The target is the flavin prenyltransferase UbiX.

Target sequence: MKKKIVVAITGASGAIYARLLLEKLSQLNDQIQEVAVVMSDNAKDVWRFELDNEDFSKYDYHFYAKNDFMAPFASGSARFDTMVIVPCSMGTLGRIAGGISDDLITRAADVILKERRKLILVARDTPLNLIHIRNMETVTEAGGIICPAIPSYYSKPKTIEELAMTVVNRVIDLIGLEHDSYRWSEE

Starting minibinder sequence: HRLRPGELSPAEQRELDRDIAEHEAEEQQIVEIFAENGFSLESVRRIFPHFQAPNFIERFEEAARALR

This is the structural model for those sequences.
Amino acid sequence: MKKKIVVAITGASGAIYARLLLEKLSQLNDQIQEVAVVMSDNAKDVWRFELDNEDFSKYDYHFYAKNDFMAPFASGSARFDTMVIVPCSMGTLGRIAGGISDDLITRAADVILKERRKLILVARDTPLNLIHIRNMETVTEAGGIICPAIPSYYSKPKTIEELAMTVVNRVIDLIGLEHDSYRWSEE
Amino acid sequence: HRLRPGELSPAEQRELDRDIAEHEAEEQQIVEIFAENGFSLESVRRIFPHFQAPNFIERFEEAARALR
Repeated sequence: MKKKIVVAITGASGAIYARLLLEKLSQLNDQIQEVAVVMSDNAKDVWRFELDNEDFSKYDYHFYAKNDFMAPFASGSARFDTMVIVPCSMGTLGRIAGGISDDLITRAADVILKERRKLILVARDTPLNLIHIRNMETVTEAGGIICPAIPSYYSKPKTIEELAMTVVNRVIDLIGLEHDSYRWSEE
Repeated sequence: HRLRPGELSPAEQRELDRDIAEHEAEEQQIVEIFAENGFSLESVRRIFPHFQAPNFIERFEEAARALR
């Protein structure tokens, strides 16, 4: 069954992970029914700063603002089965752990969790404090998945993009999509 | 005199090496904060079941032993 996915992009550092995820998902569209993107104005500013472009405007996805509660995934009836928050700030993590649903991102996360669907938080902050760890524990207990934005260097990556792709490929696996660069590109 | 495809300039190589070192330190800080705060291995595995660092659990156990 094809996936319906919400991708939420916060204003935290790490726009490269969001870019690479969106690009990878476009390569897997035979397994995907729909991708909906929530991207705040702050997230657009961070993207422009870190990536030096506005390529988010050129994707063929439906983009929603953080205050657009008319978005279909603000309701469980829309049957989005997976939500990824990439990057996920510690503040967004804390609001979710605290049951706060005061914008579209935290509202959608609340809906995904209460419908027992898959919530994936690509979290990065250093150093972490105990409050951050407790919030990760709380979200895990509620059925969410913490995916730290800590790349694997054991593959001996040759570019920063290859390094970042080690995180993105893990997110793709957690969503439940099949990917294999040779087999996929041949198809 | 341009670099071959896929070849990093010296500056680009230094940036990649620096980024790798920063992520290694972040990974170790996570290991240490879990160990220092008395989290059980079961709790760490529950929170981070999909963390792909090959030796994360072993490093956590080593850090926990060092604190006893």

Every structure and binding outcome here is a computed prediction; none comes from an experiment.

Problem: Should the binder mutation L16T go into affinity maturation?

Solution: No; it is predicted to undermine binding. In the starting sequence, our working design for now, L16 sits on the first helix and rests against the target's K158 and I160. Threonine is shorter and more polar, so it probably covers that patch less well. The mutant cannot be placed reliably on the target, which leaves its contacts unknown.

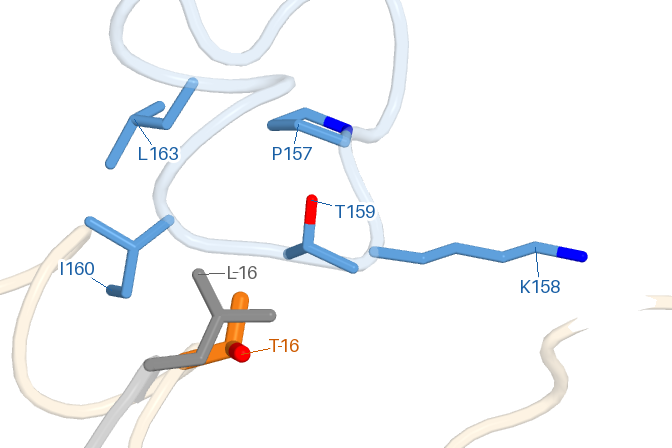
L16T, with the old side chain in gray, the new one in orange and target residues, including K158 and I160, in blue. Dashes in these pictures mark polar contacts in a single prediction; the text follows the consensus of the predictions, so the two can differ.

Problem: True or false: the E24F, P54I mutant would outperform the working design.

Solution: False; the two are predicted to tie, so neither mutation is kept. On the first helix, E24 lies against the target's Y153, which F24 only grazes. In the binder's loop, P54 contacts the target's Y154, whereas I54 meets Y153. Extra hydrophobicity seems merely to redistribute contact around these tyrosines.

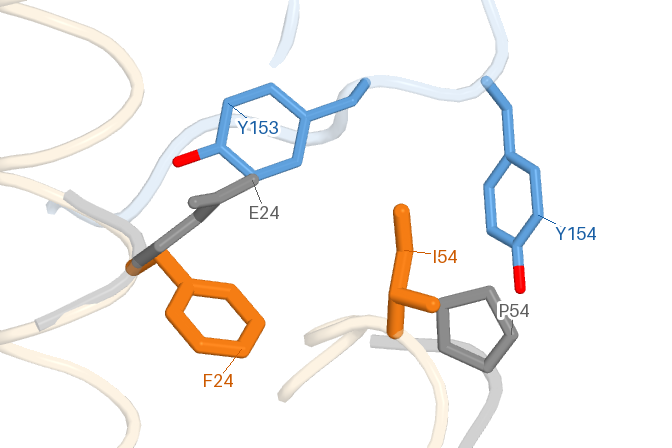
E24F and P54I by target Y153 and Y154, with the old binder laid onto the new pose.

Problem: What is the binding consequence of F39N?

Solution: Greatly reduced predicted binding. F39, in the loop after the first helix, nestles against L130, I133 and R134 on a target helix. A small polar amide is probably a poor substitute for an aromatic ring on this largely greasy surface, though the mutant yields no trustworthy pose to confirm it. F39 stays.

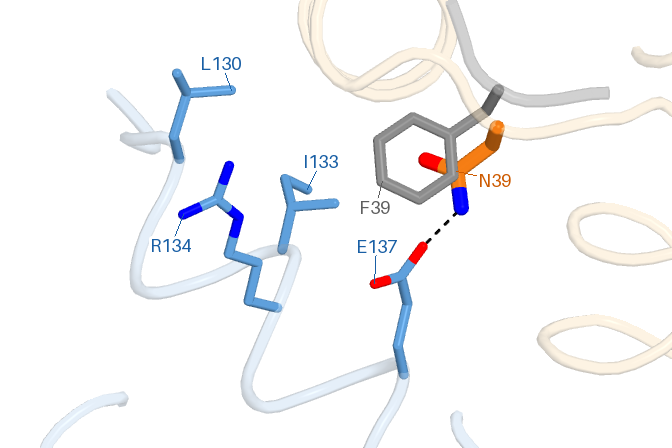
F39N beside target L130, I133, R134 and E137.

Problem: Is L16D worth carrying forward?

Solution: No; modelled binding weakens, and again the pose is uncertain. Aspartate might look like a partner for the target's K158, but leucine contacts both that lysine and I160. Since threonine and aspartate both fall short, the likely need is for a nonpolar side chain against the isoleucine and the lysine's carbon stem.

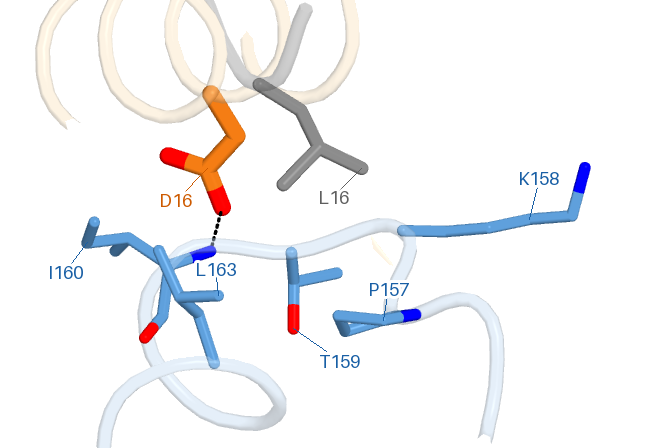
L16D near target K158, I160 and L163.

Problem: True or false: combining E15W with R46K would beat the working design.

Solution: False; predicted binding is about the same, and neither is adopted. The binder does shift, however. E15, on the first helix, contacts the target's I160, whereas W15 hydrogen-bonds to target S13 and E50 and lies against G14, I16 and Y17. On the second helix, R46 forms a salt bridge with target E137, while K46 only brushes T140. Binder residues 6 to 8 find new partners as L16, I20 and H23 lose theirs, so gains and losses may cancel.

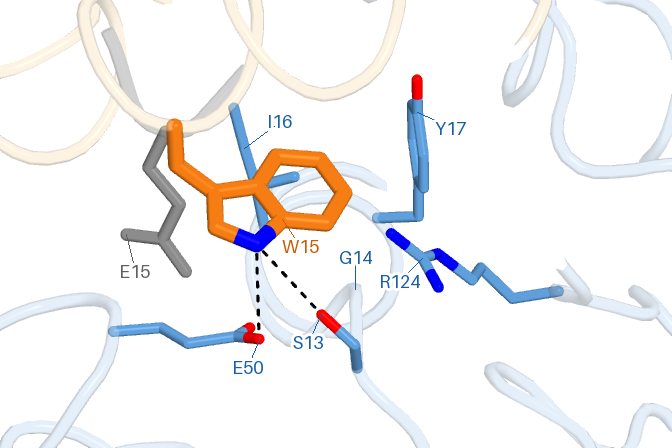
E15W among target S13, G14, I16, Y17 and E50, with the old binder laid onto the new pose.

Problem: How does S43R affect binding to UbiX?

Solution: It enhances predicted binding, and this mutant becomes the working design. S43, on the second helix, has no consistent contact with the target. Arginine is long enough to form a salt bridge with target E137, already the partner of the binder's R46, and that pairing plausibly explains the gain. Elsewhere, binder L8 picks up target K158 and binder I47 picks up I146, while F39 loses target L130 and Q52 loses R170.

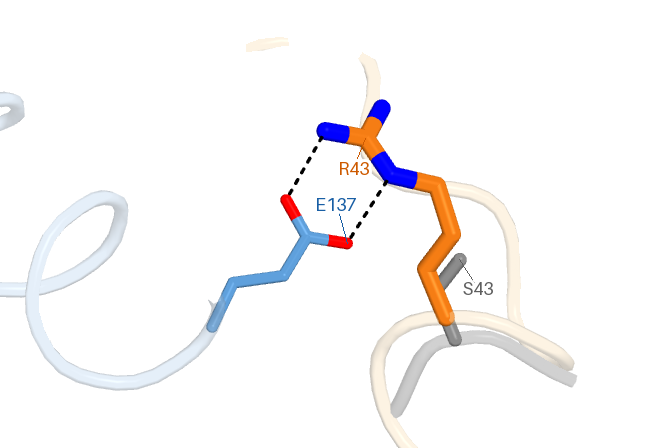
S43R and target E137.

Problem: Should D19E and F34L go into affinity maturation together?

Solution: Yes; the pair is predicted to boost binding, and both join the working design. Both lie on the first helix. E19 keeps aspartate's charge and its contact with target I160 but offers a longer side chain, while L34 only skims the target's I133, where F34 sat snugly. Binder E15 and L16 gain contact with I160, binder I33 trades target I133 for L130, and I47 loses target I146. Glutamate's greater liking for helices may help, but neither mutation can be credited alone.

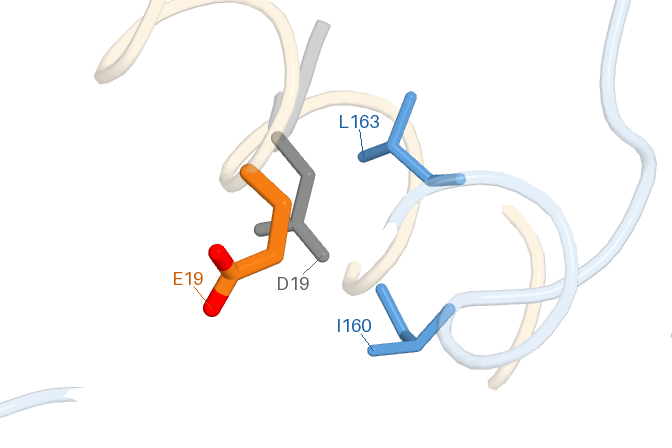
D19E beside target I160 and L163.

Problem: True or false: F51A would outperform the working design.

Solution: False; the computed result is a tie, and alanine is not kept. The loop residue F51 leans on the target's P148. A51 has no lasting contact, and binder L16 also loses target I160. Removing a whole ring at no evident cost suggests that phenylalanine contributes little here.

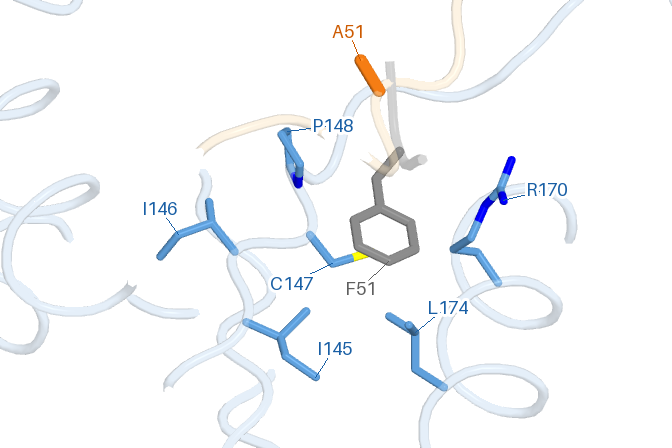
F51A with target I146, P148, R170 and L174.

Problem: What does F51E do to binding?

Solution: Predicted binding is essentially unaltered, and the working design stands. E51 gives up the target's P148 and only just reaches R170, with no salt bridge despite their opposite charges. Its binder neighbour Q52 may compensate: it gains contact with target I145, a hydrogen bond to the backbone of I146, and another from its own backbone to R170.

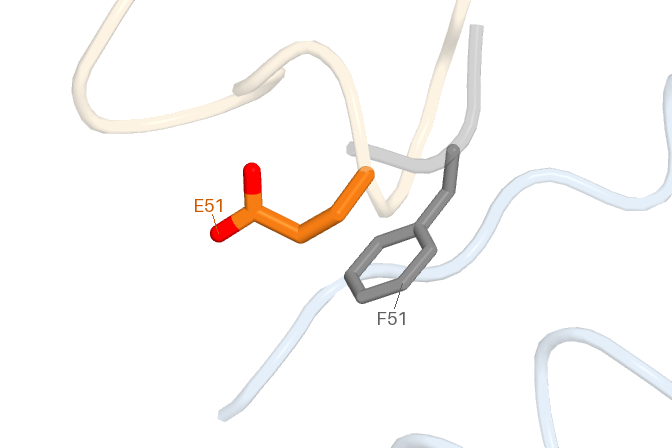
F51E, with the old binder laid onto the new pose and no target residue near enough to draw.

Problem: Should R46K be taken forward on its own?

Solution: It is optional; modelled binding seems unaffected, so R46 stays. Lysine keeps the positive charge but exchanges the salt bridge with target E137 for contact with T140. With the binder's R43 available to pair with E137, the bridge from position 46 may be dispensable.

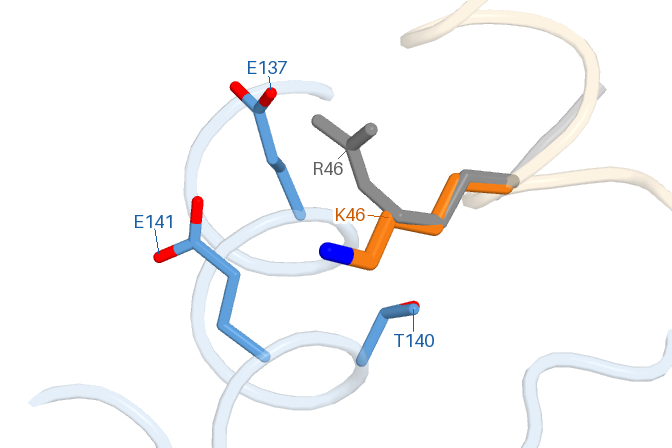
R46K near target E137, T140 and E141.

Problem: True or false: I33M would improve on the working design.

Solution: False; the two are expected to bind about equally, and I33 remains. From the first helix, I33 touches target L128, N129 and L130. Methionine holds N129 and L130 but not L128, while binder F48 gains target I133 and H50 gains I145. Another sizeable hydrophobic side chain apparently serves as well.

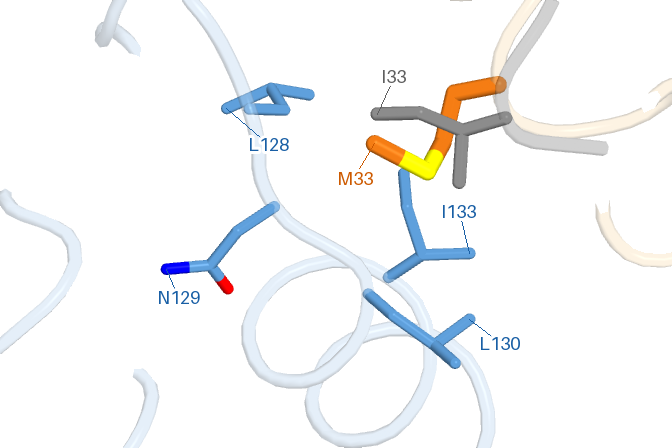
I33M beside target L128, N129, L130 and I133.

Problem: What follows for binding from L8I?

Solution: No appreciable change is predicted, so it is left out. L8, in the loop before the first helix, lies along the target's K158, which I8 hardly reaches. Loosening this contact seems to cost little, suggesting that it is peripheral.

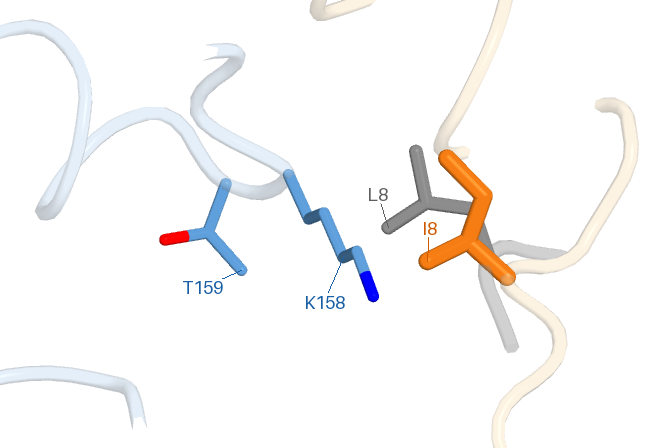
L8I by target K158 and T159.

Problem: Do E26Y and N55W belong in affinity maturation?

Solution: They are optional; predicted binding holds level, and neither is retained. E26, on the first helix, forms a salt bridge with target R124, hydrogen-bonds to T126 and touches I150. Y26 instead hydrogen-bonds to the backbone of target A123 and spreads across R124, T126, L128, A149 and I150. In the loop, N55 scarcely meets target Y154, whereas W55 settles against S152 and Y154. Among other changes, binder H23 gains a hydrogen bond to target Y17 and Q29 loses P127. Broader packing may only repay the lost salt bridge, though the mutations' effects cannot be separated.

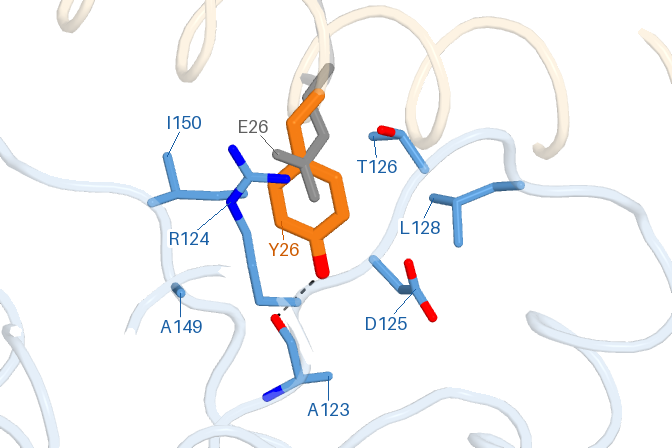
E26Y among target A123, R124, T126, L128, A149 and I150.

Problem: True or false: A53V would bind better than the working design.

Solution: False; they are predicted to tie, and A53 stays. This loop alanine makes no regular contact, while the larger valine reaches the target's P148. A nonpolar side chain suits a proline ring, and the contacts do not explain why no benefit follows.

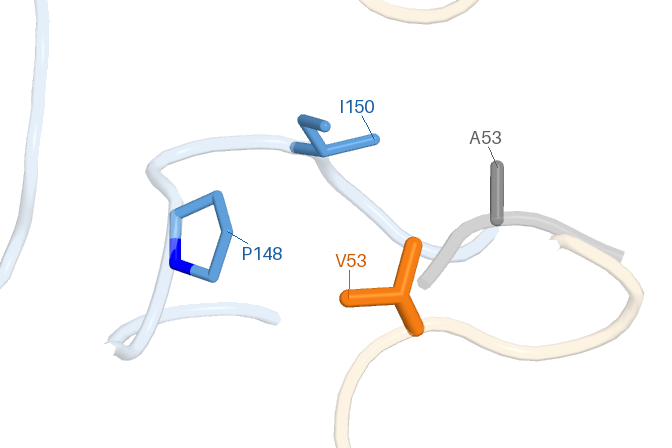
A53V by target P148 and I150, with the old binder laid onto the new pose.

Problem: How does binding respond to L8I combined with E24R?

Solution: It is about the same in the prediction, so neither is carried forward. I8 makes only glancing contact with target K158 and T159, in place of leucine's firmer contact with K158. R24 lies against target Y153 just as E24 does. Tolerance of this charge reversal suggests that the contact depends little on charge.

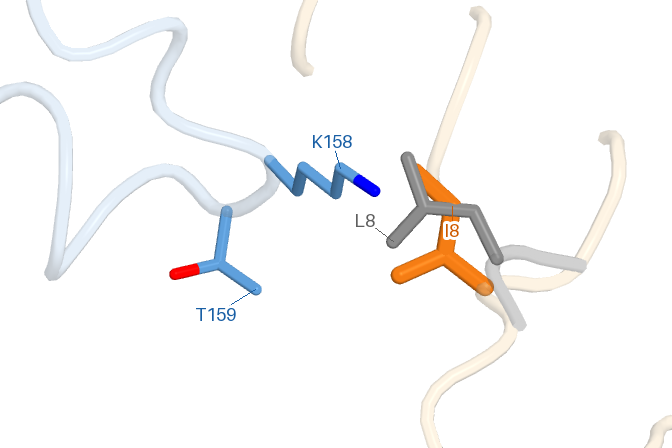
L8I in the double mutant, with target K158 and T159.

Problem: Should I33G go into affinity maturation?

Solution: No; it is expected to weaken binding. Glycine loses isoleucine's hold on target L128, N129 and L130, and a new contact between binder L34 and target I133 evidently does not make up for it. Since methionine is tolerated, position 33 probably needs hydrophobic bulk. Glycine may also destabilise the helix.

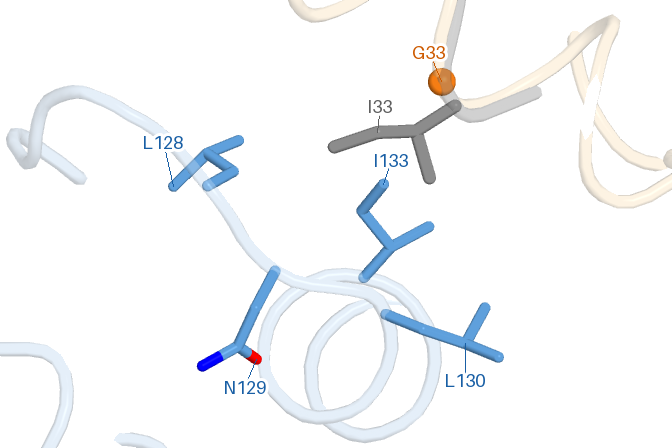
I33G beside target L128, N129, L130 and I133.

Problem: True or false: F51M would outperform the working design.

Solution: True; it is predicted to bind better, and it is kept. M51 preserves the contact with target P148 and extends to I150. Binder I33 also gains target I133 and P54 gains Y153, while binder E27 loses I150. Alanine and glutamate merely match phenylalanine here, so the advantage may come from a flexible, nonpolar chain fitting this surface better than a rigid ring.

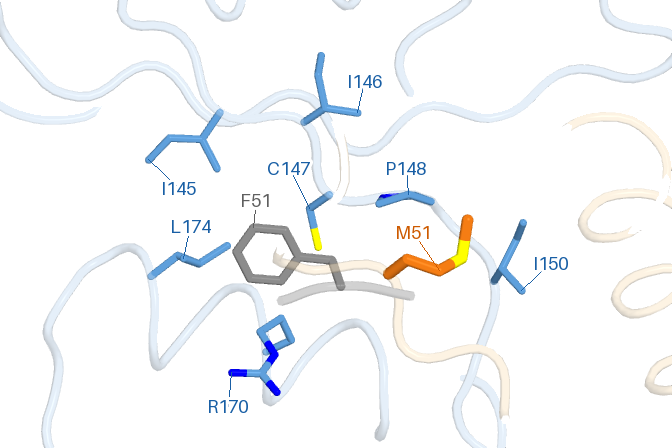
F51M with target P148, I150, R170 and L174.

The best design overall carries D19E, F34L, S43R and F51M. It is predicted to bind far better than the start, with a confidently modelled interface.

Final sequence: HRLRPGELSPAEQRELDREIAEHEAEEQQIVEILAENGFSLERVRRIFPHMQAPNFIERFEEAARALR

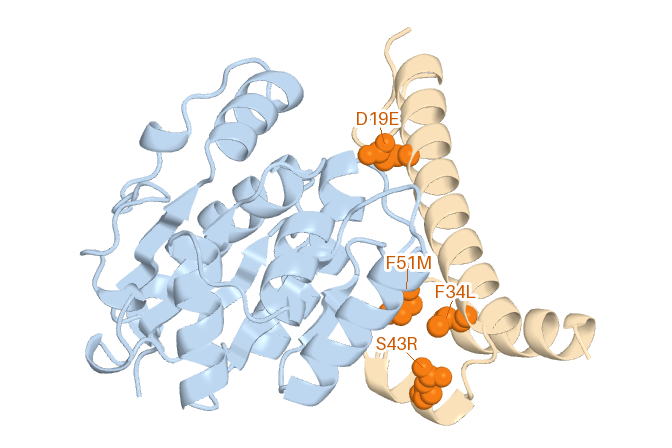
The final complex, with the target in pale blue, the binder in pale orange and side chains that differ from the start as orange spheres.

What, then, does UbiX want from a binder? The predictions favor hydrophobic anchors: leucine at binder position 16 against target K158 and I160, isoleucine or methionine at 33 near target N129 and L130, and above all phenylalanine at 39 against target L130 and I133. They also favor arginine at 43 to pair with target E137, methionine at 51 across target P148 and I150, and the binder's E19 and L34 taken together.

Binder positions 8, 24, 46 and 53 appear tolerant of the mutations tried, and the mutants that add aromatic rings at 15, 24, 26 or 55 bring no predicted gain, even where they make new contacts. What the predictions disfavor is stripping an anchor: a short polar or acidic residue at 16, glycine at 33 and, most strongly, asparagine at 39.